# Substitutions in a minibinder against a DUF4019 domain

The target was a DUF4019 domain-containing protein from Gammaproteobacteria.

Target sequence: MQKLFAIVAAAALFGGCDFQSVDIDQPVAVADKFYGALKNGDGKTALAQFSPAFKAKETEWPRLLENMQRTYGPVTSVTLQNSSLASNGEDPCYLLTYAVQRRSLASTETLFLCARANVPPWLISGHSLTRADNHQSIAGGMLPSEIGVHVP

Starting minibinder: MSRELTKEDVLELFEDIIEALEDKVNNNASSFNLAVLFDFRISKDRIKKAFEEGDEEKAVEEVLKVIEDHKDSDDEVAEFLKELLKKINK

Co-folded model of the target and the binder:
């Protein structure tokens, strides 16, 4: 009797997976393109991964990214540490947390990626960075939590 | 002689503008104010490193970059750039 319940539970797991139509692989691929562009010093491709709304609001973000690269070097490694599914009202979003190494700076960065009406392309709607050496933080766009406003 | 860019004069100006921008962020923590503050902090790090390495030419180059990057700013940033230009053009 108990063996039959285990089989039914396995079948339910297959059915449960179909309710998650949002595929994390797409937002992760966008993040990989973003950080890959930063590894290659391709600021144009990196900025192309941001939503139009982010780019319209965060007019200083291109300079910030350029200044980071000039000062601390290019991205050399990136490790996904956490992911969580979030909702921005009607749009599905993912909050991805990365350990990011630049040549001379380690940071924890988050990307908030959303797709309009759950249809590609996925775009970066929020970006945060916290420096590992001094814990100073910066955030732009739309983020589900405000951990990183440091004014020392 | 007075045309030389001194480490103390430049870094004091950067400390002053960073302090003013920190106050601005404390009163209004908009993403724009944070980005400007962070940019000046990063630029100060780069200029300080150039001075510590004894590379005054690089320090001047980085100061000129800050002026160009923020040339359309207003308020306290614009006043900071005017003071910074005086230190370069003496």
């Amino acid at each position: 009797m108990q063996k039959l319940f285990a089989i039914v539970a396995a079948a339910a797991l297959f059915g449960g997976c179909d309710f998650q139509s949002v595929d994390i692989d797409q937002p992760v691929a966008v993040a990989d393109k973003f950080y890959g562009a930063l590894k290659n010093g391709d600021g144009k491709t990196a900025l192309a991964q941001f939503s139009p709304a982010f780019k319209a609001k965060e007019t200083e973000w291109p300079r910030l990214l350029e200044n980071m690269q000039r000062t601390y070097g290019p991205v050399t490694s990136v490790t996904l540490q956490n992911s969580s599914l979030a909702s921005n009202g009607e749009d599905p979003c993912y909050l991805l947390t990365y350990a990011v190494q630049r040549r001379s700076l380690a940071s924890t960065e988050t990307l908030f990626l959303c797709a309009r009406a759950n249809v590609p392309p996925w775009l970066i709607s929020g970006h945060s960075l916290t420096r590992a050496d001094n814990h100073q933080s910066i955030a732009g766009g739309m983020l589900p939590s405000e951990i990183g406003v440091h004014v020392p | 002689m007075s045309r030389e860019l001194t480490k103390e004069d430049v870094l004091e100006l950067f400390e002053d503008i960073i302090e003013a921008l920190e106050d601005k962020v404390n009163n209004n923590a908009s993403s724009f104010n944070l980005a400007v503050l962070f940019d000046f902090r990063i630029s100060k790090d780069r200029i300080k490193k150039a001075f510590e390495e004894g590379d005054e030419e690089k320090a001047v180059e980085e100061v000129l970059k800050v002026i160009e990057d923020h040339k359309d700013s207003d308020d306290e940033v614009a006043e900071f750039l005017k003071e910074l230009l005086k230190k370069i053009n003496k």

All structures and binding outcomes described here were predicted computationally, and none was measured.

## Helix 2 against the target's helices and strands

In round 1, changing binder Phe38 to Leu, Arg41 to Glu and Asp69 to Asn gave a far poorer predicted binder. The variant had no reliable pose on the target. In the starting design, Phe38 lay against target Gln136, Ser137 and Ile138, Arg41 rested on Gln136, and Asp69 in helix 3 made a backbone hydrogen bond with target Arg63. A smaller side chain, a reversed charge or a lost charge could each have been responsible, and the parent sequence was retained.

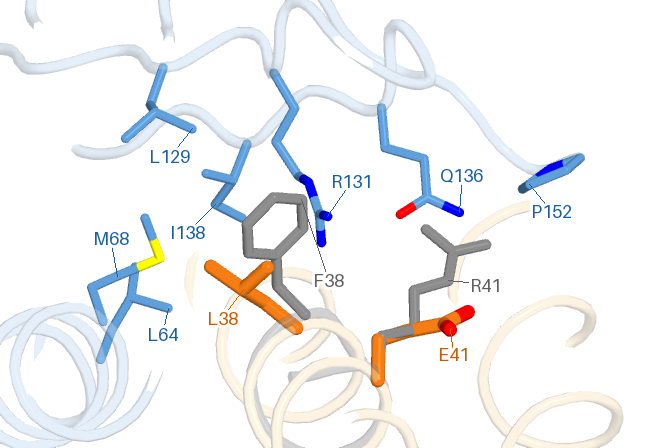
Phe38 to Leu and Arg41 to Glu overlaid on the earlier pose near target Leu64, Gln136 and Ile138, with old side chains gray, new ones orange and target residues blue. These views use one predicted model apiece and draw its polar contacts as dashes; the discussion ignores those that don't recur across predictions.

Round 2 changed Phe32 to Tyr and Ile42 to Val, and the variant was predicted to bind better. Both positions kept their partners: target Glu60 for Tyr32, and target Asn67, Met68, Thr71 and Tyr72 for Val42. Binder Asp45 gained packing against Tyr72, while binder Leu34 drew away from target Ile138. The smaller valine may have let helix 2 settle differently, although neither substitution was tested alone. This variant became the parent sequence.

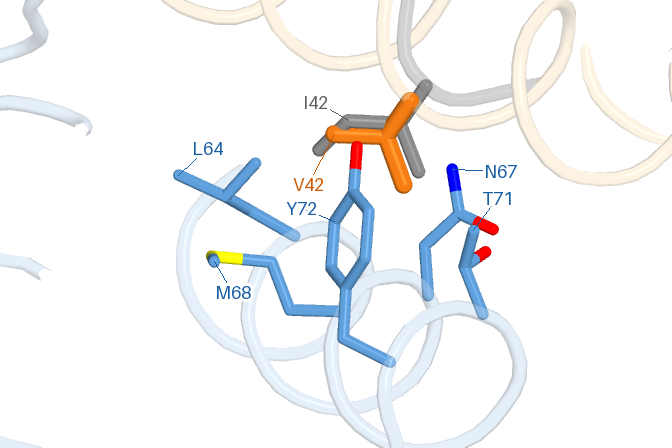
Ile42 to Val beside target Asn67, Met68, Thr71 and Tyr72.

Round 3, Leu34 to Arg, ranked higher and was carried forward. Leucine had only grazed target Ile138, and arginine only grazed Ile138 and Ala139, while binder Phe38 lost contact with target Leu129 and Arg131. These contacts did not explain the gain, though a polar side chain may suit such a loosely packed position.

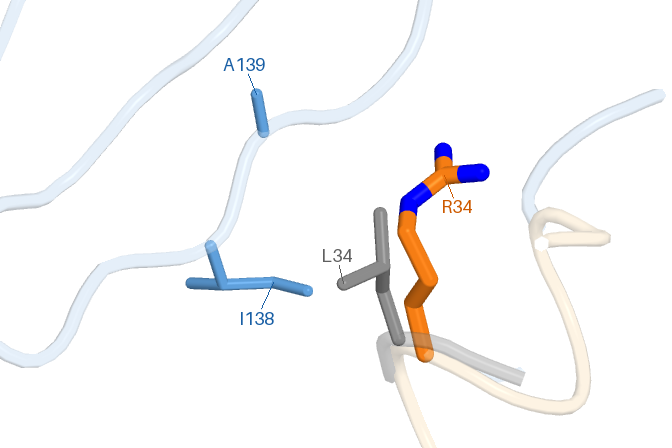
Leu34 to Arg near target Ile138 and Ala139.

In round 4, Arg34 to Val was predicted to weaken binding. Valine packed against target Ile138 more fully than arginine had, and binder Asp39 gained a salt bridge to target Arg63, so the contacts again failed to account for the result. Arginine had now outranked both leucine and valine, suggesting that hydrophobic packing mattered little here, and it was kept.

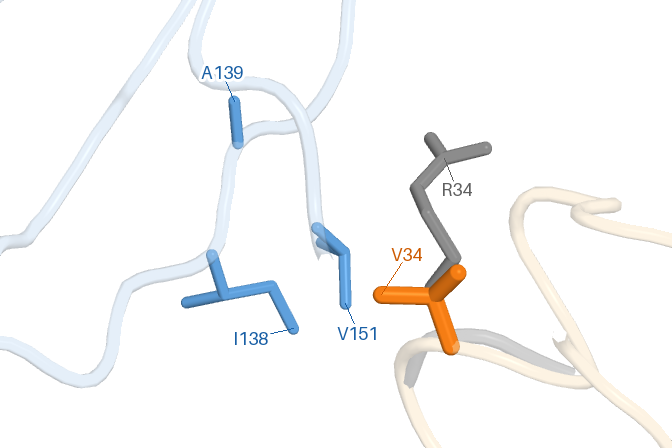
Arg34 to Val near target Ile138, Ala139 and Val151.

## Acidic residues of helices 2 and 3

Round 5 combined Asp39 to Gln, Glu62 to Leu and Asp69 to Asn, and ranked far lower than the parent sequence. No dependable complex was modelled, and the variant was dropped. Asp39 had packed against target Arg63 and hydrogen-bonded to Asn67, Glu62 had formed a salt bridge with target Arg70, and Asp69 had contacted Arg63. Stripping negative charge from the surface facing these arginines was a plausible cause.

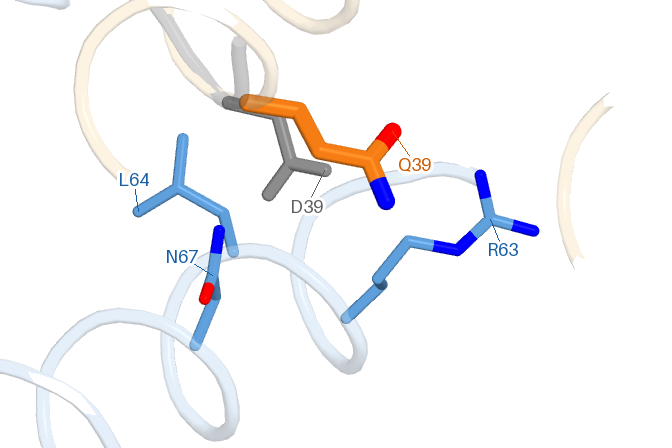
Asp39 to Gln overlaid on the earlier pose beside target Arg63, Leu64 and Asn67.

Asp45 to Val with Glu62 to Leu, in round 6, was predicted to bind far worse. This variant also lacked a credible pose and was discarded. Asp45 had hydrogen-bonded to target Tyr72 and formed a salt bridge with Arg131, neither of which a valine side chain can do. Leu62 likewise could not pair with target Arg70, so the loss could not be assigned to either site.

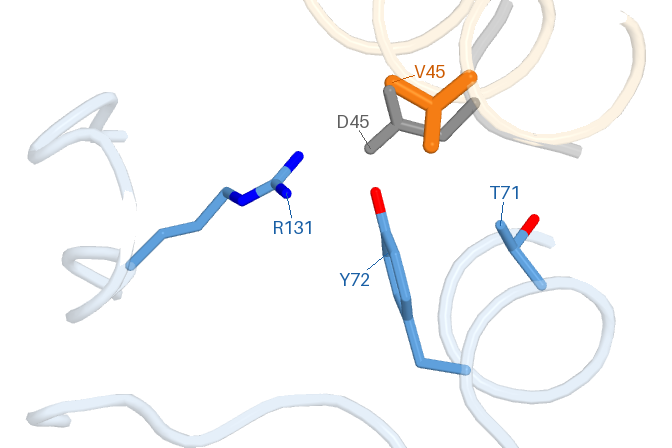
Asp45 to Val overlaid on the earlier pose near target Thr71, Tyr72 and Arg131.

## The face along target Glu60 to Tyr72

Round 7 introduced Ser2 to Lys, Ala35 to Thr and Arg46 to Gly, yielding a better predicted binder that became the parent sequence. Position 2 made no lasting target contact before or after. Ala35 had reached only target Glu60, whereas the larger threonine also packed against Trp61 and Leu64. Gly46 gave up arginine's hydrogen bonds to target Asn67 and Thr71, but also removed a positive charge from beside target Arg70.

Elsewhere, binder Asp39 gained contact with Leu64, and Phe38 regained target Arg131 while losing Met68. Fuller packing at 35 and reduced repulsion at 46 were both plausible contributors, but neither was isolated.

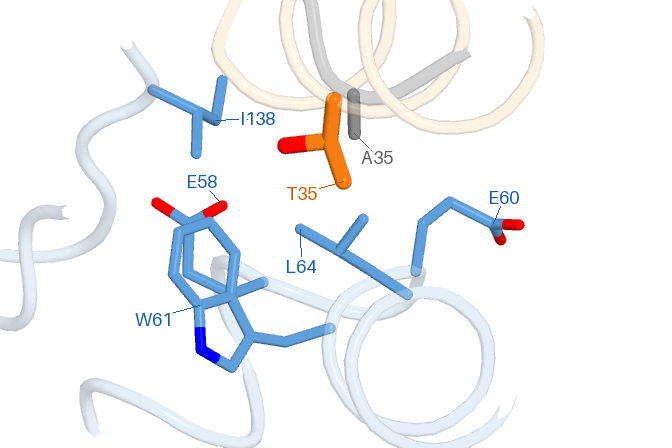
Ala35 to Thr beside target Glu60, Trp61 and Leu64.

In round 8, Asp45 to Glu and Lys65 to Ile left predicted binding about the same. Glutamate preserved the bonds to target Tyr72 and Arg131 but came near the like-charged target Asp133. Isoleucine kept lysine's packing on target Arg70 without its repulsion. Binder Phe38 lost contact with Arg131, and Arg41 with target Gln136. Small gains and losses may have cancelled, and the parent sequence stood.

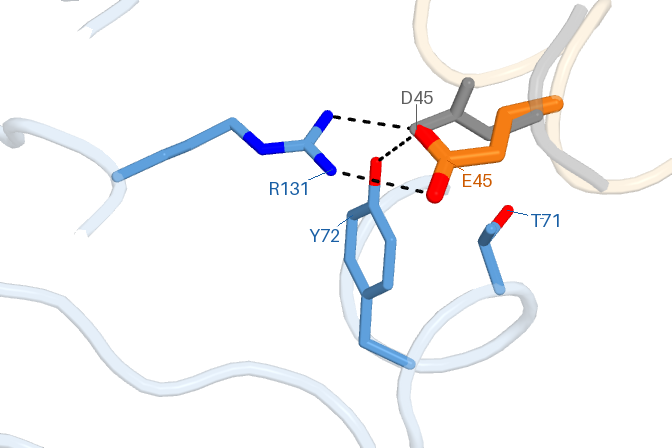
Asp45 to Glu near target Thr71, Tyr72 and Arg131.

Round 9, with Tyr32 to Phe, Arg41 to Leu and Ser43 to Asp, ranked lower and was not kept. Asp43 retained serine's hydrogen bond to target Asn67 and added salt bridges to Arg63 and Arg70. However, Leu41 only brushed target Gln136, and binder Asp69 lost its backbone hydrogen bond with Arg63. Phe32 still lay on target Glu60. The new salt bridges evidently did not offset the combined costs.

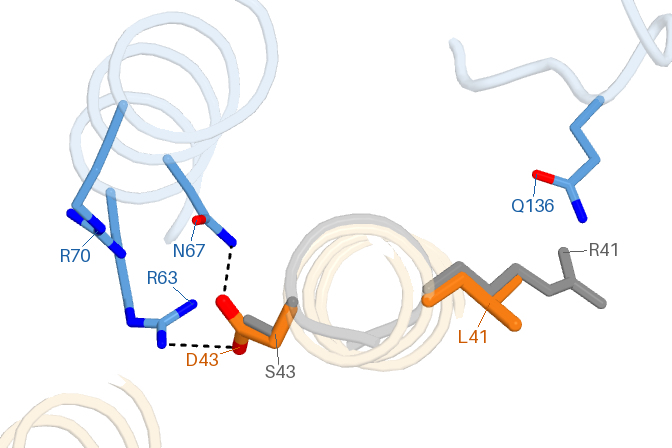
Ser43 to Asp and Arg41 to Leu with target Arg63, Asn67, Arg70 and Gln136.

Val42 to Tyr, alone in round 10, was predicted to weaken binding greatly, so valine stayed. Tyrosine kept target Met68 and Tyr72 and reached Arg131, but left Asn67 and Thr71. Binder Thr35 and Asp39 both lost target Leu64, and Phe38 lost Arg131, although Arg34 gained a salt bridge to target Glu58. The ring was probably too large for this site and displaced helix 2.

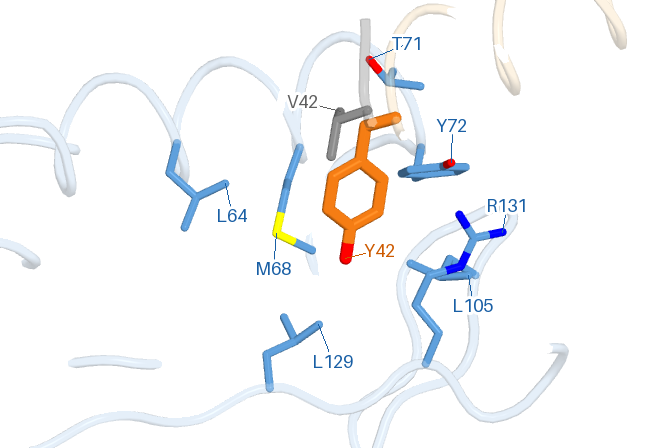
Val42 to Tyr among target Met68, Thr71, Tyr72 and Arg131.

## The interface rim and helix 4

Round 11 paired Lys49 to Ile with Lys65 to Arg and produced a far poorer predicted binder. It had no trustworthy pose and was set aside. Lys49 had only skimmed target Ser104, while Lys65 had lain against the like-charged target Arg70. A bulkier cation might have aggravated that repulsion, but these contacts hardly explained so large a loss.

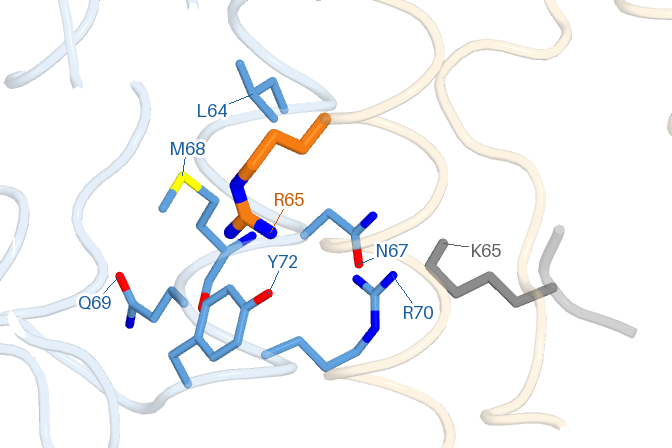
Lys65 to Arg overlaid on the earlier pose near target Asn67, Gln69 and Arg70.

With Asn89 to Leu in round 12, the variant ranked about level with the parent sequence, which was retained. Neither side chain at this helix 4 position held a steady target contact, consistent with the lack of effect.

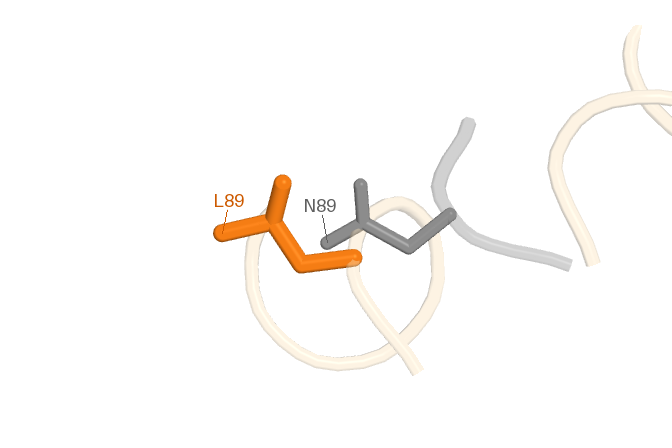
Asn89 to Leu, with no target residue near enough to be drawn.

## Central side chains of helix 2

Round 13 changed Tyr32 to Leu and Phe38 to Met, with little change in predicted binding. Leu32 still packed on target Glu60. Met38 kept target Leu64 and Ile138 but gave up Leu129, Arg131, Gln136 and Ser137, and binder Asp39 lost Leu64. Neither aromatic ring therefore appeared essential, though the pair offered no advantage and was not adopted.

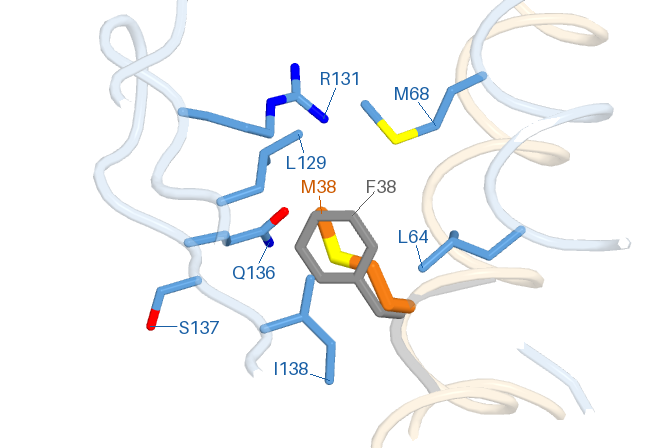
Phe38 to Met near target Leu64, Leu129, Arg131 and Ile138.

Round 14 tested Asp45 to Glu alone, and the ranking was essentially unchanged. The longer acid kept its packing and hydrogen bond with target Tyr72 and its salt bridge with Arg131, while binder Arg41 lost target Gln136. Either carboxylate seemed adequate, which implied that Lys65 to Ile had also made little difference in round 8. Aspartate was kept.

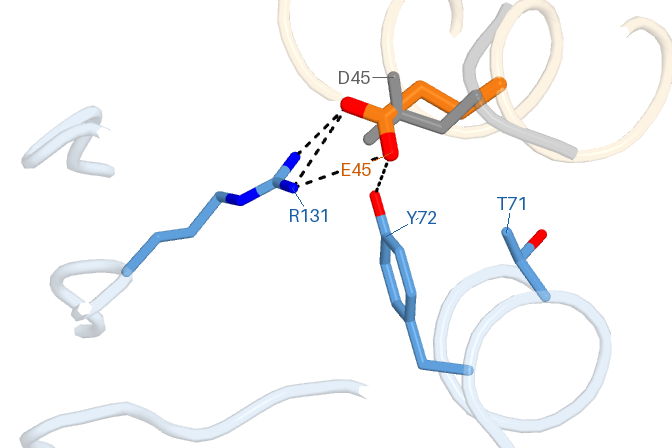
Asp45 to Glu beside target Tyr72 and Arg131.

In round 15, Val36 to Asn, Val42 to Met and Asp45 to Ile were together predicted to bind far worse. Val36 had grazed target Glu60, whereas Asn36 hydrogen-bonded to Arg63. Met42 lost target Asn67 and Thr71, and Ile45 replaced the bonds to Tyr72 and Arg131 with glancing contacts. Binder Thr35 and Asp39 also lost interactions, despite new salt bridges from Arg34 to target Glu58 and Asp69 to target Arg70. Crowding at 42 and loss of the acid at 45 were the likeliest causes, and the variant was discarded.

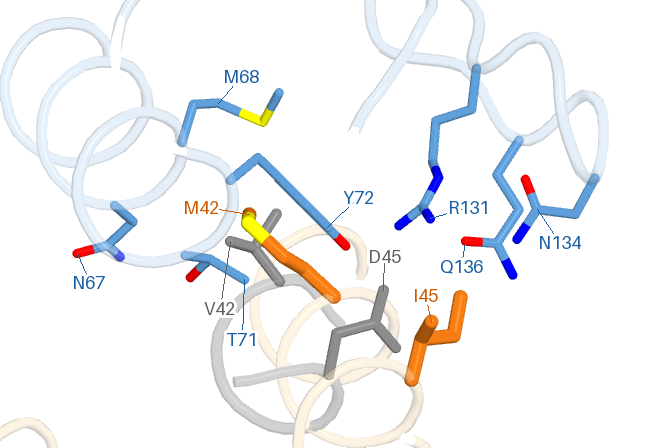
Val42 to Met and Asp45 to Ile with target Asn67, Met68, Thr71, Tyr72 and Arg131.

## What the predictions favored

The best design was that of round 7, carrying Ser2 to Lys, Phe32 to Tyr, Leu34 to Arg, Ala35 to Thr, Ile42 to Val and Arg46 to Gly. It was a far better predicted binder than the starting design, and its interface was modelled with confidence.

Final minibinder: MKRELTKEDVLELFEDIIEALEDKVNNNASSYNRTVLFDFRVSKDGIKKAFEEGDEEKAVEEVLKVIEDHKDSDDEVAEFLKELLKKINK

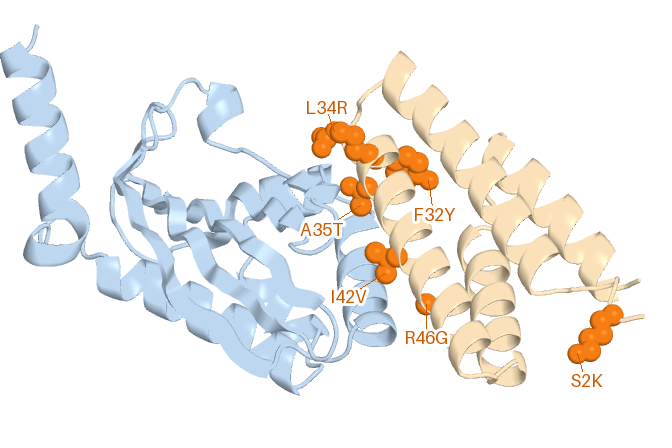
The final complex, with the target pale blue, the binder pale orange and side chains differing from the start shown as orange spheres.

Binder helix 2 carried most of the interface. The predictions favored a compact valine at 42 against target Met68 and Tyr72, Phe or Met at 38 against Leu64 and Ile138, and Asp or Glu at 45 to engage Tyr72 and Arg131. Arginine was preferred at 34, where it hydrogen-bonded to the backbone of target Ala139 in the final model. Thr35 and Gly46 were favored as part of a group, and position 32 accepted Tyr or Leu.

Binder Asp39, Glu62 and Asp69 complemented target Arg63, Asn67 and Arg70, and Arg41 rested on Gln136, although none was tested alone. The predictions argued against bulk at 42, aliphatic residues at 34, and combinations that removed the acids facing the target's arginines.